# Designing a minibinder against a HicB-like antitoxin

A valine on one of the target's strands offers a binder both a hydrophobic side chain to lean on and a backbone open to hydrogen bonding. The surrounding site is rich in acidic residues and includes a loop carrying asparagine and arginine. The target is a bacterial protein with a HicB-like antitoxin domain, and the binder is a three-helix design of 74 residues.

Target sequence: MEEPRIMIKEGRLSILLAQEGMEYCAFCPELDIVTEMDSPEEAINDMIEAIKDYAEEYMGDIELYSKSPNRAHHLPYIKAISLCKTDWELKMLIEIKHGFVHV

Starting binder: METEEERIRRVKRHPQQLVGLGVRLIFNSDELSEEEKEAIRKEMQELIDEINKNPDIPRTRLAKMVMDYMKENQ

Structure prediction before any mutation:
Amino acid sequence: MEEPRIMIKEGRLSILLAQEGMEYCAFCPELDIVTEMDSPEEAINDMIEAIKDYAEEYMGDIELYSKSPNRAHHLPYIKAISLCKTDWELKMLIEIKHGFVHV
Amino acid sequence: METEEERIRRVKRHPQQLVGLGVRLIFNSDELSEEEKEAIRKEMQELIDEINKNPDIPRTRLAKMVMDYMKENQ
């Protein structure tokens, strides 16, 4: 075991990358966000920006969002994101996975 | 004061969140109670209403597909 249990499991985010026709989709199931772009790099970058923007919005009104039935479960992830001071730290919370690949 | 670029990014999140909830509703329905499904549908409809109010947001292909799904499954 090379990295047995140092990973921060709480607040860990997934980006599932899939190709849909001529477009690429990134899906973050922990936050229920999908982005669509013409390349895998653009889709991932757009997802990272969407995550940052959503976390900022959420933190701006925690009482509203944390009590919403469809958003309350986002809170642990939002708190972990809010503690990141750099894009590097945010990217360390993210695991990119390949989802549905079409040929 | 919100800049035009900030406004565009904020409203762009509506189709992104709509599709995300749609994936959960459509592909994870067996794991959802009827109460959870109804809560998801309600928020999806609120997002659709916001998208329709904002002509500046291009409707993404997946967002349009989810919007059509919602109409067909009323």
């Amino acid at each position: 075991m090379e990295e047995p249990r140092i990973m921060i499991k709480e607040g860990r985010l997934s980006i599932l990358l899939a190709q849909e026709g001529m477009e690429y989709c990134a899906f973050c199931p922990e936050l229920d966000i999908v982005t669509e772009m013409d390349s895998p790099e653009e889709a991932i970058n757009d997802m990272i920006e969407a995550i940052k923007d959503y976390a900022e919005e959420y933190m701006g009104d925690i009482e509203l969002y944390s009590k919403s039935p469809n958003r309350a479960h986002h809170l642990p992830y939002i708190k972990a994101i809010s503690l990141c001071k750099t894009d590097w730290e945010l990217k360390m919370l993210i695991e990119i996975k390949h989802g549905f690949v079409h040929v | 004061m919100e800049t035009e670029e900030e406004r565009i990014r904020r409203v762009k999140r509506h189709p992104q969140q709509l599709v995300g909830l749609g994936v959960r509703l459509i592909f994870n329905s067996d794991e959802l109670s009827e109460e959870e499904k109804e809560a998801i549908r309600k928020e999806m409809q609120e997002l659709i209403d916001e998208i329709n109010k904002n002509p500046d947001i291009p409707r993404t292909r997946l967002a349009k597909m989810v919007m059509d799904y919602m109409k067909e499954n009323q």

Structures and binding outcomes alike are computed, so they are presumably sensible estimates rather than measurements. Each mutant is made from and compared with the template, meaning the best design so far. Residues belong to the binder unless marked as the target's.

## 1. E43L

E43, on helix 2, hydrogen-bonds to target N70 and forms a salt bridge with target R71. With leucine in its place, predicted binding goes sharply downward. The mutant cannot be placed reliably on the target, probably because a hydrocarbon side chain supplies neither polar interaction.

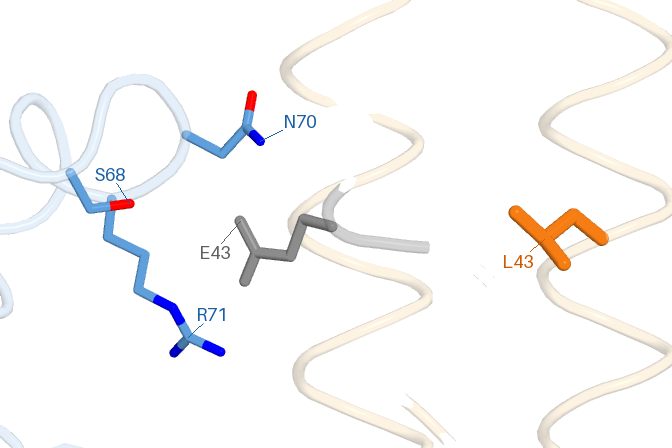
E43L laid onto the template's pose, with the old side chain gray, the new one orange and target S68, N70 and R71 blue. Here and below, any dashes link polar atoms that lie close in one sampled model; the text follows the consensus of the predictions, so the two can differ.

## 2. G20M

G20, on helix 1, lies just within reach of target F27, D32, I33 and V34. Our model estimates that methionine here greatly diminishes binding. No dependable binding mode emerges. The helix likely sits too close to the target's strand to admit a long side chain.

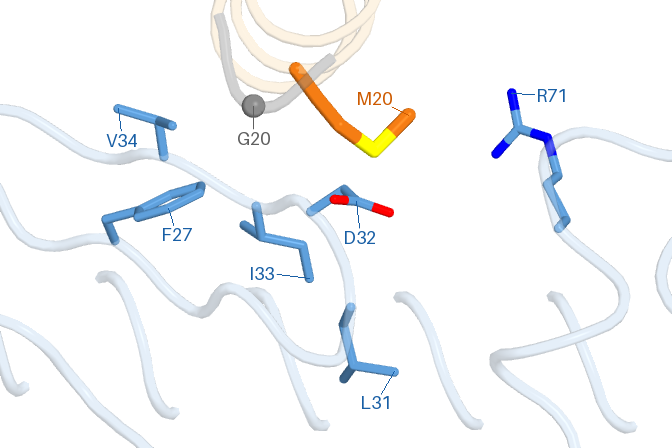
G20M with target F27, D32, I33 and V34.

## 3. V19A

V19, on helix 1, rests against target V34, the strand valine. Set against the template, the alanine mutant is superior in predicted binding and becomes the new template.

A19 keeps that contact. R13 gains a salt bridge to target D46 and packing on target A50 but loses its bridge to target E57. E43 gains a hydrogen bond to target S68, while A39 and T60 lose contacts. The smaller side chain may let the helix settle differently.

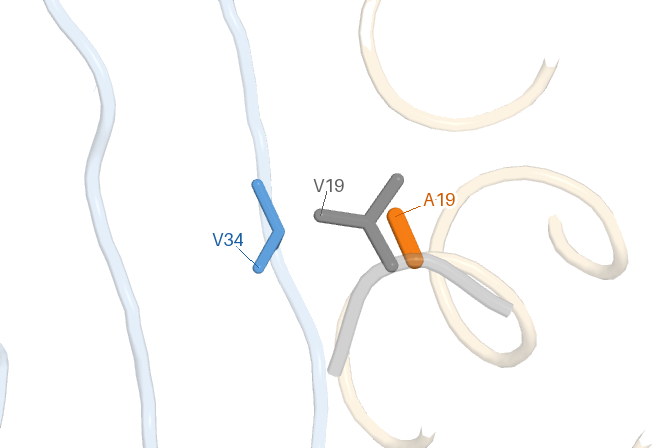
V19A beside target V34.

## 4. R9K

R9, on helix 1, forms a salt bridge with target D53. The lysine mutant is predicted to bind less strongly than the template. K9 only grazes that aspartate, and E43 loses some of its hold on the target's loop. Keeping the charge seems insufficient when the shorter side chain fails to make the bridge.

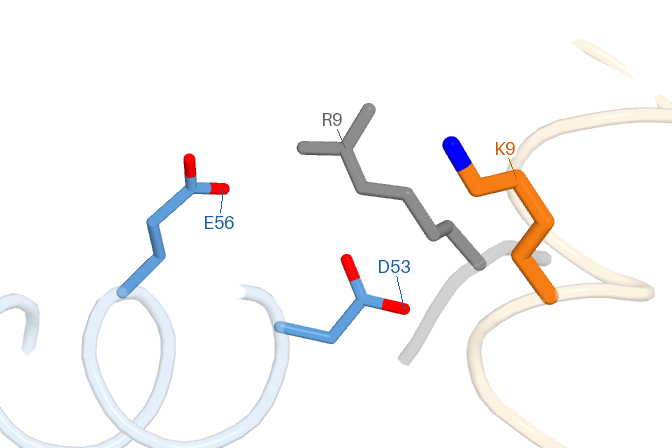
R9K near target D53 and E56.

## 5. E43M

E43 now hydrogen-bonds to target S68 and lies against target R71, pairing with its charge. For methionine, the computed direction of binding is steeply downward. The model finds no convincing complex. As with leucine, losing the carboxylate is the likely cause.

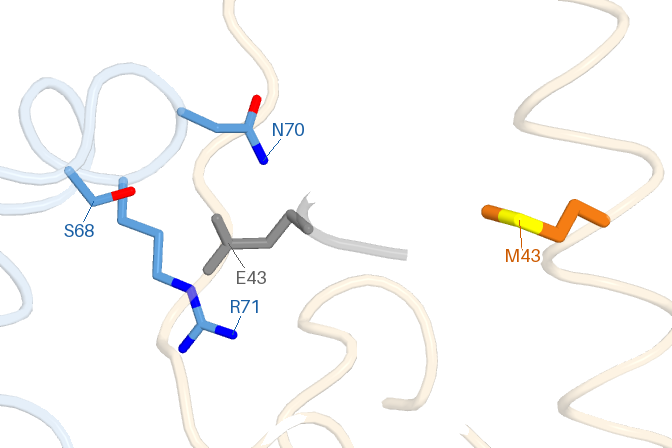
E43M laid onto the template's pose, with target S68, N70 and R71.

## 6. Q16K

Q16, on helix 1, packs against target V34, shares a backbone hydrogen bond with it, and hydrogen-bonds to target D46. Our model estimates that lysine diminishes binding.

K16 keeps the valine contacts, touches target T35 and forms a salt bridge with target D46. However, R13 loses its bridges to target D46 and D53 and its packing on target A50. The new charge may displace the neighboring arginine, costing more than it adds.

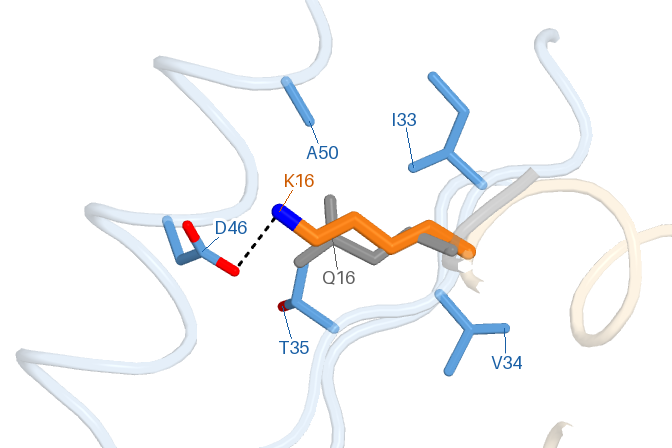
Q16K with target V34, T35, D46 and A50.

## 7. Q17W

Q17, on helix 1, lies against target Y54 and hydrogen-bonds to target E57. Compared with the template, the tryptophan mutant is inferior in modelled binding. W17 packs against target Y54 and R71 but makes no hydrogen bond, suggesting that bulk cannot stand in for a polar contact here.

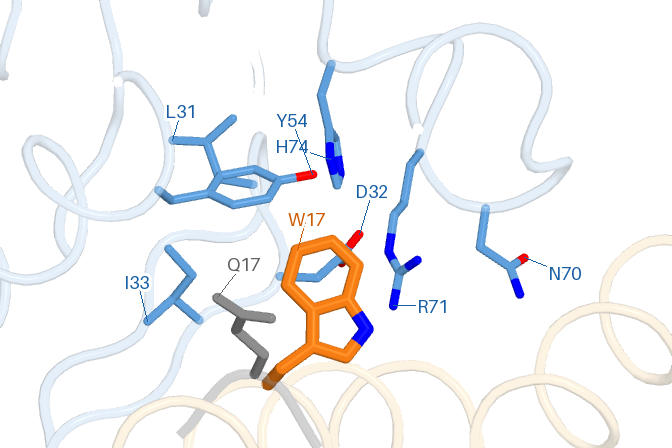
Q17W with target L31, Y54 and R71.

## 8. R13L

R13, on helix 1, forms salt bridges with target D46 and D53 and lies across target A50. The leucine mutant is expected to bind far less strongly than the template. Its placement is uncertain, plausibly because a short, neutral side chain leaves these acids without their partner.

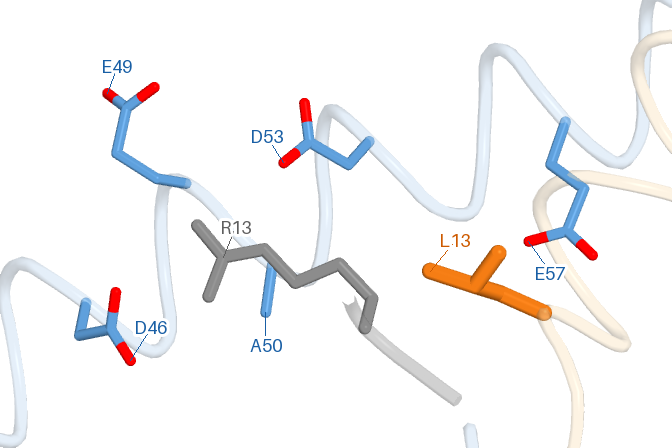
R13L laid onto the template's pose, with target D46, A50 and D53.

## 9. M65F

M65, on helix 3, only brushes target V103. With phenylalanine, predicted binding moves upward, and M65F joins V19A in the template. F65 has no lasting contact with the target, although T60 regains a hydrogen bond to target E36. Any benefit is probably indirect, perhaps through the seating of helix 3.

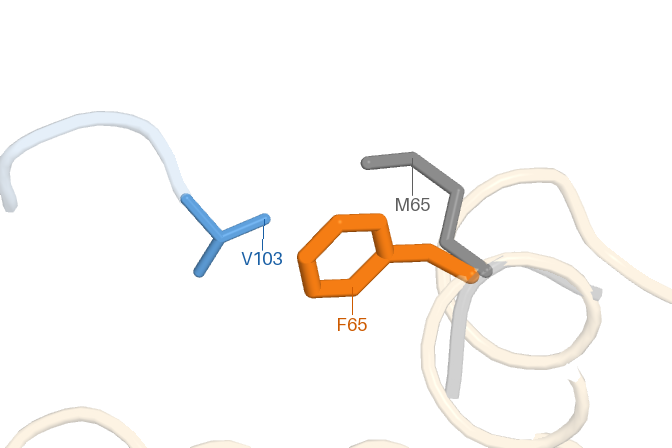
M65F near target V103.

## 10. F27L and E43G

F27, on helix 1, leans on target V103, while E43 engages target S68 and R71. Our model estimates that replacing them with leucine and glycine, respectively, greatly diminishes binding. No trustworthy pose results. Losing E43 could suffice, given the earlier mutants there, but the effects of the two replacements cannot be separated.

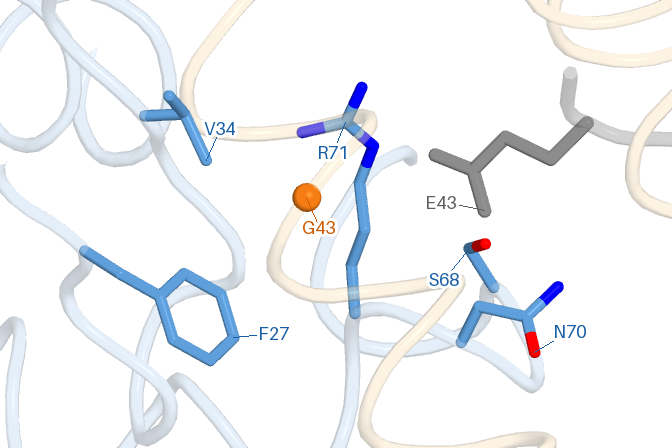
E43G laid onto the template's pose, with target S68, N70 and R71.

## 11. I40L

I40, on helix 2, makes only glancing contact with target N70. Set against the template, the leucine mutant is far inferior in predicted binding. It has no reliable placement, which so faint a contact does not explain. The altered branching might disturb the binder's own packing.

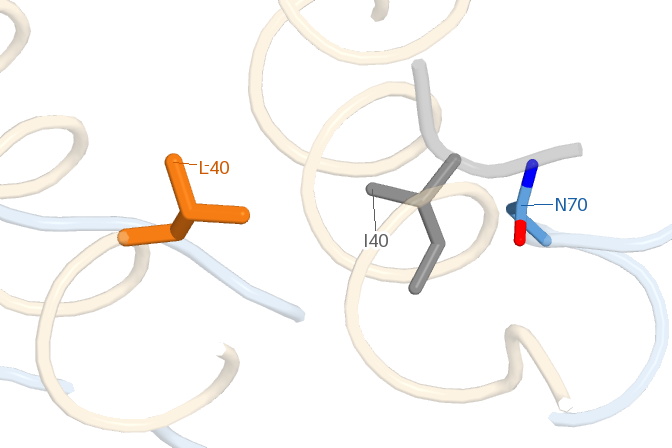
I40L laid onto the template's pose, near target N70.

## 12. Q17R

Q17 now touches target Y54 and hydrogen-bonds to target E57 and R71. The arginine mutant is predicted to bind more strongly than the template, and the replacement is carried forward.

R17 hydrogen-bonds to the backbone of target L31 and lies against target R71 despite their like charges. Contacts also shift at E43 and at R61, which gains a backbone hydrogen bond to target E36 and loses a salt bridge to target E23. Unlike tryptophan, arginine finds a new polar partner, which may outweigh the repulsion.

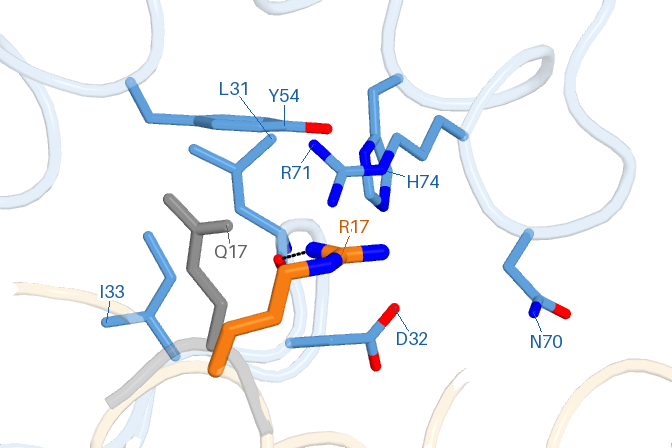
Q17R with target L31, Y54 and R71.

## 13. D68E

D68, on helix 3, has no persistent contact with the target. With glutamate, computed binding shows no clear movement, and the template stays. E68 also remains off the interface, where exchanging one acid for another probably matters little.

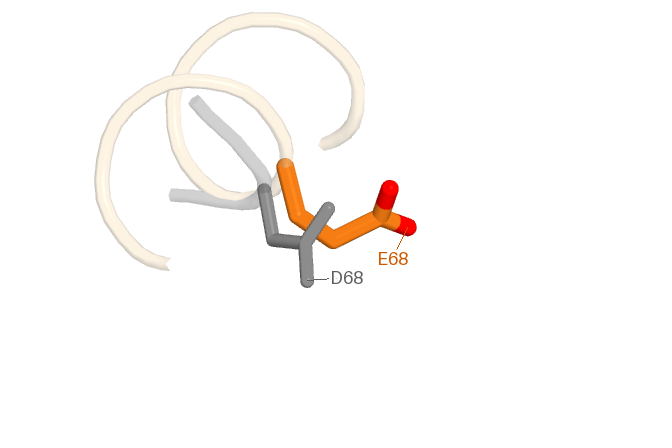
D68E, with no target residue close enough to draw.

## 14. E36H

The binder's E36, on helix 2, just skims target N70. Our model estimates that histidine leaves binding about the same, so it is not kept. H36 has no stable target contact. R61 recovers its bridge to target E23 while E43 loses packing on target N70, shifts that may be minor or may cancel.

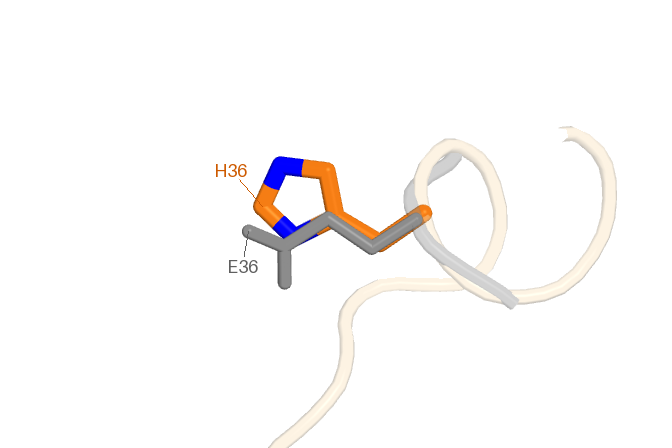
E36H, with no target residue near enough to show.

## 15. Q16H and L62N

Q16 contacts target V34 and D46. L62, on helix 3, rests on target V34 and makes a backbone hydrogen bond to target E36. The mutant with histidine and asparagine at these positions is superior in modelled binding, and both replacements enter the template.

H16 keeps the backbone bond and packing with target V34 and adds target T35, but drops the bond to target D46. N62 leaves the valine, keeps its backbone bond, and adds hydrogen bonding and packing with target E36, which T60 now also leans on. A closer fit along the strand may explain the gain, though neither replacement can be credited alone.

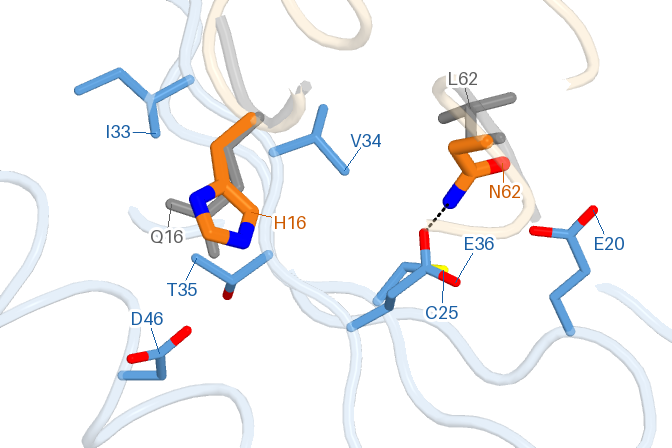
Q16H and L62N with target V34, T35, E36 and D46.

## 16. P15Q

P15, on helix 1, makes no sustained contact with the target. The glutamine mutant is expected to bind much less strongly than the template.

Q15 makes none either, but R13 shifts away from target D46 and A50 toward target E57, which R10 no longer touches. Proline restricts the backbone and may hold the shape that aims these arginines.

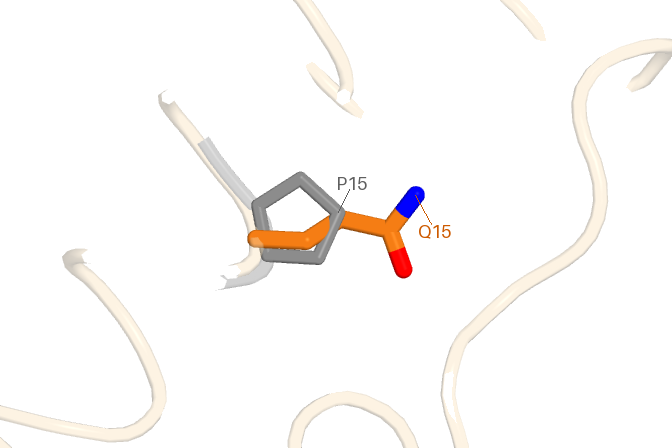
P15Q, with no target residue within drawing range.

## 17. R9K

In the present template, R9 forms its salt bridge with target E56. With lysine, predicted binding is essentially level, and arginine stays. K9 packs against target D53 and bridges to target D53 and E56. Unlike in mutant 4, lysine reaches the acids, which probably explains why the same replacement is tolerated here.

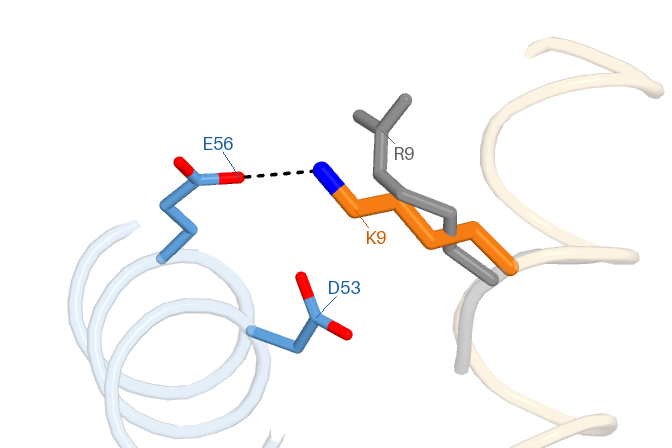
R9K with target D53 and E56.

## What this target wants from a binder

The best design is mutant 15, which carries Q16H, Q17R, V19A, L62N and M65F. Its predicted binding is far better than that of the start, and its interface is modelled with confidence.

Final binder: METEEERIRRVKRHPHRLAGLGVRLIFNSDELSEEEKEAIRKEMQELIDEINKNPDIPRTRNAKFVMDYMKENQ

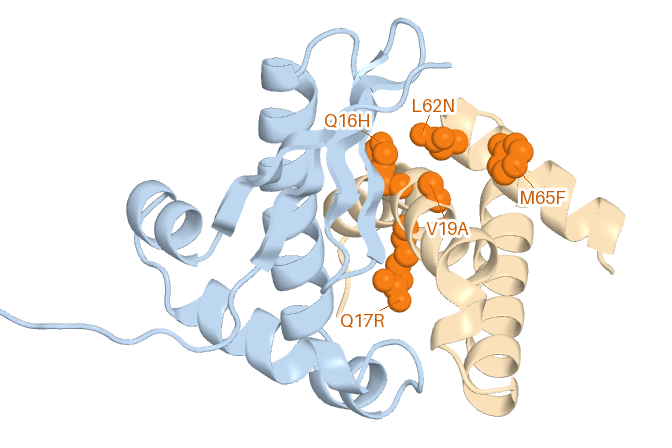
The final complex, with the target pale blue, the binder pale orange and side chains that differ from the start as orange spheres.

The predictions favor positive side chains on helix 1 facing the target's acids. R13 pairs with target D46 and D53, and position 9 needs a basic residue that reaches target D53 or E56. R24 pairs with target D32, though no mutant tests it.

Along the strand around target V34, they favor a backbone hydrogen bond from position 16, small residues at 19 and 20, and arginine at 17 reaching the backbone of target L31. H16 and N62 are favored as a pair, with residues 60 to 62 gathered on target E36. On helix 2, they favor glutamate at 43 to hold target N70 and R71. They also favor P15, I40 and F65, which have little or no target contact and may support the binder's shape.

The predictions argue against nonpolar residues at 13 or 43, a long side chain at 20, tryptophan at 17, and lysine at 16, where it appears to compete with R13.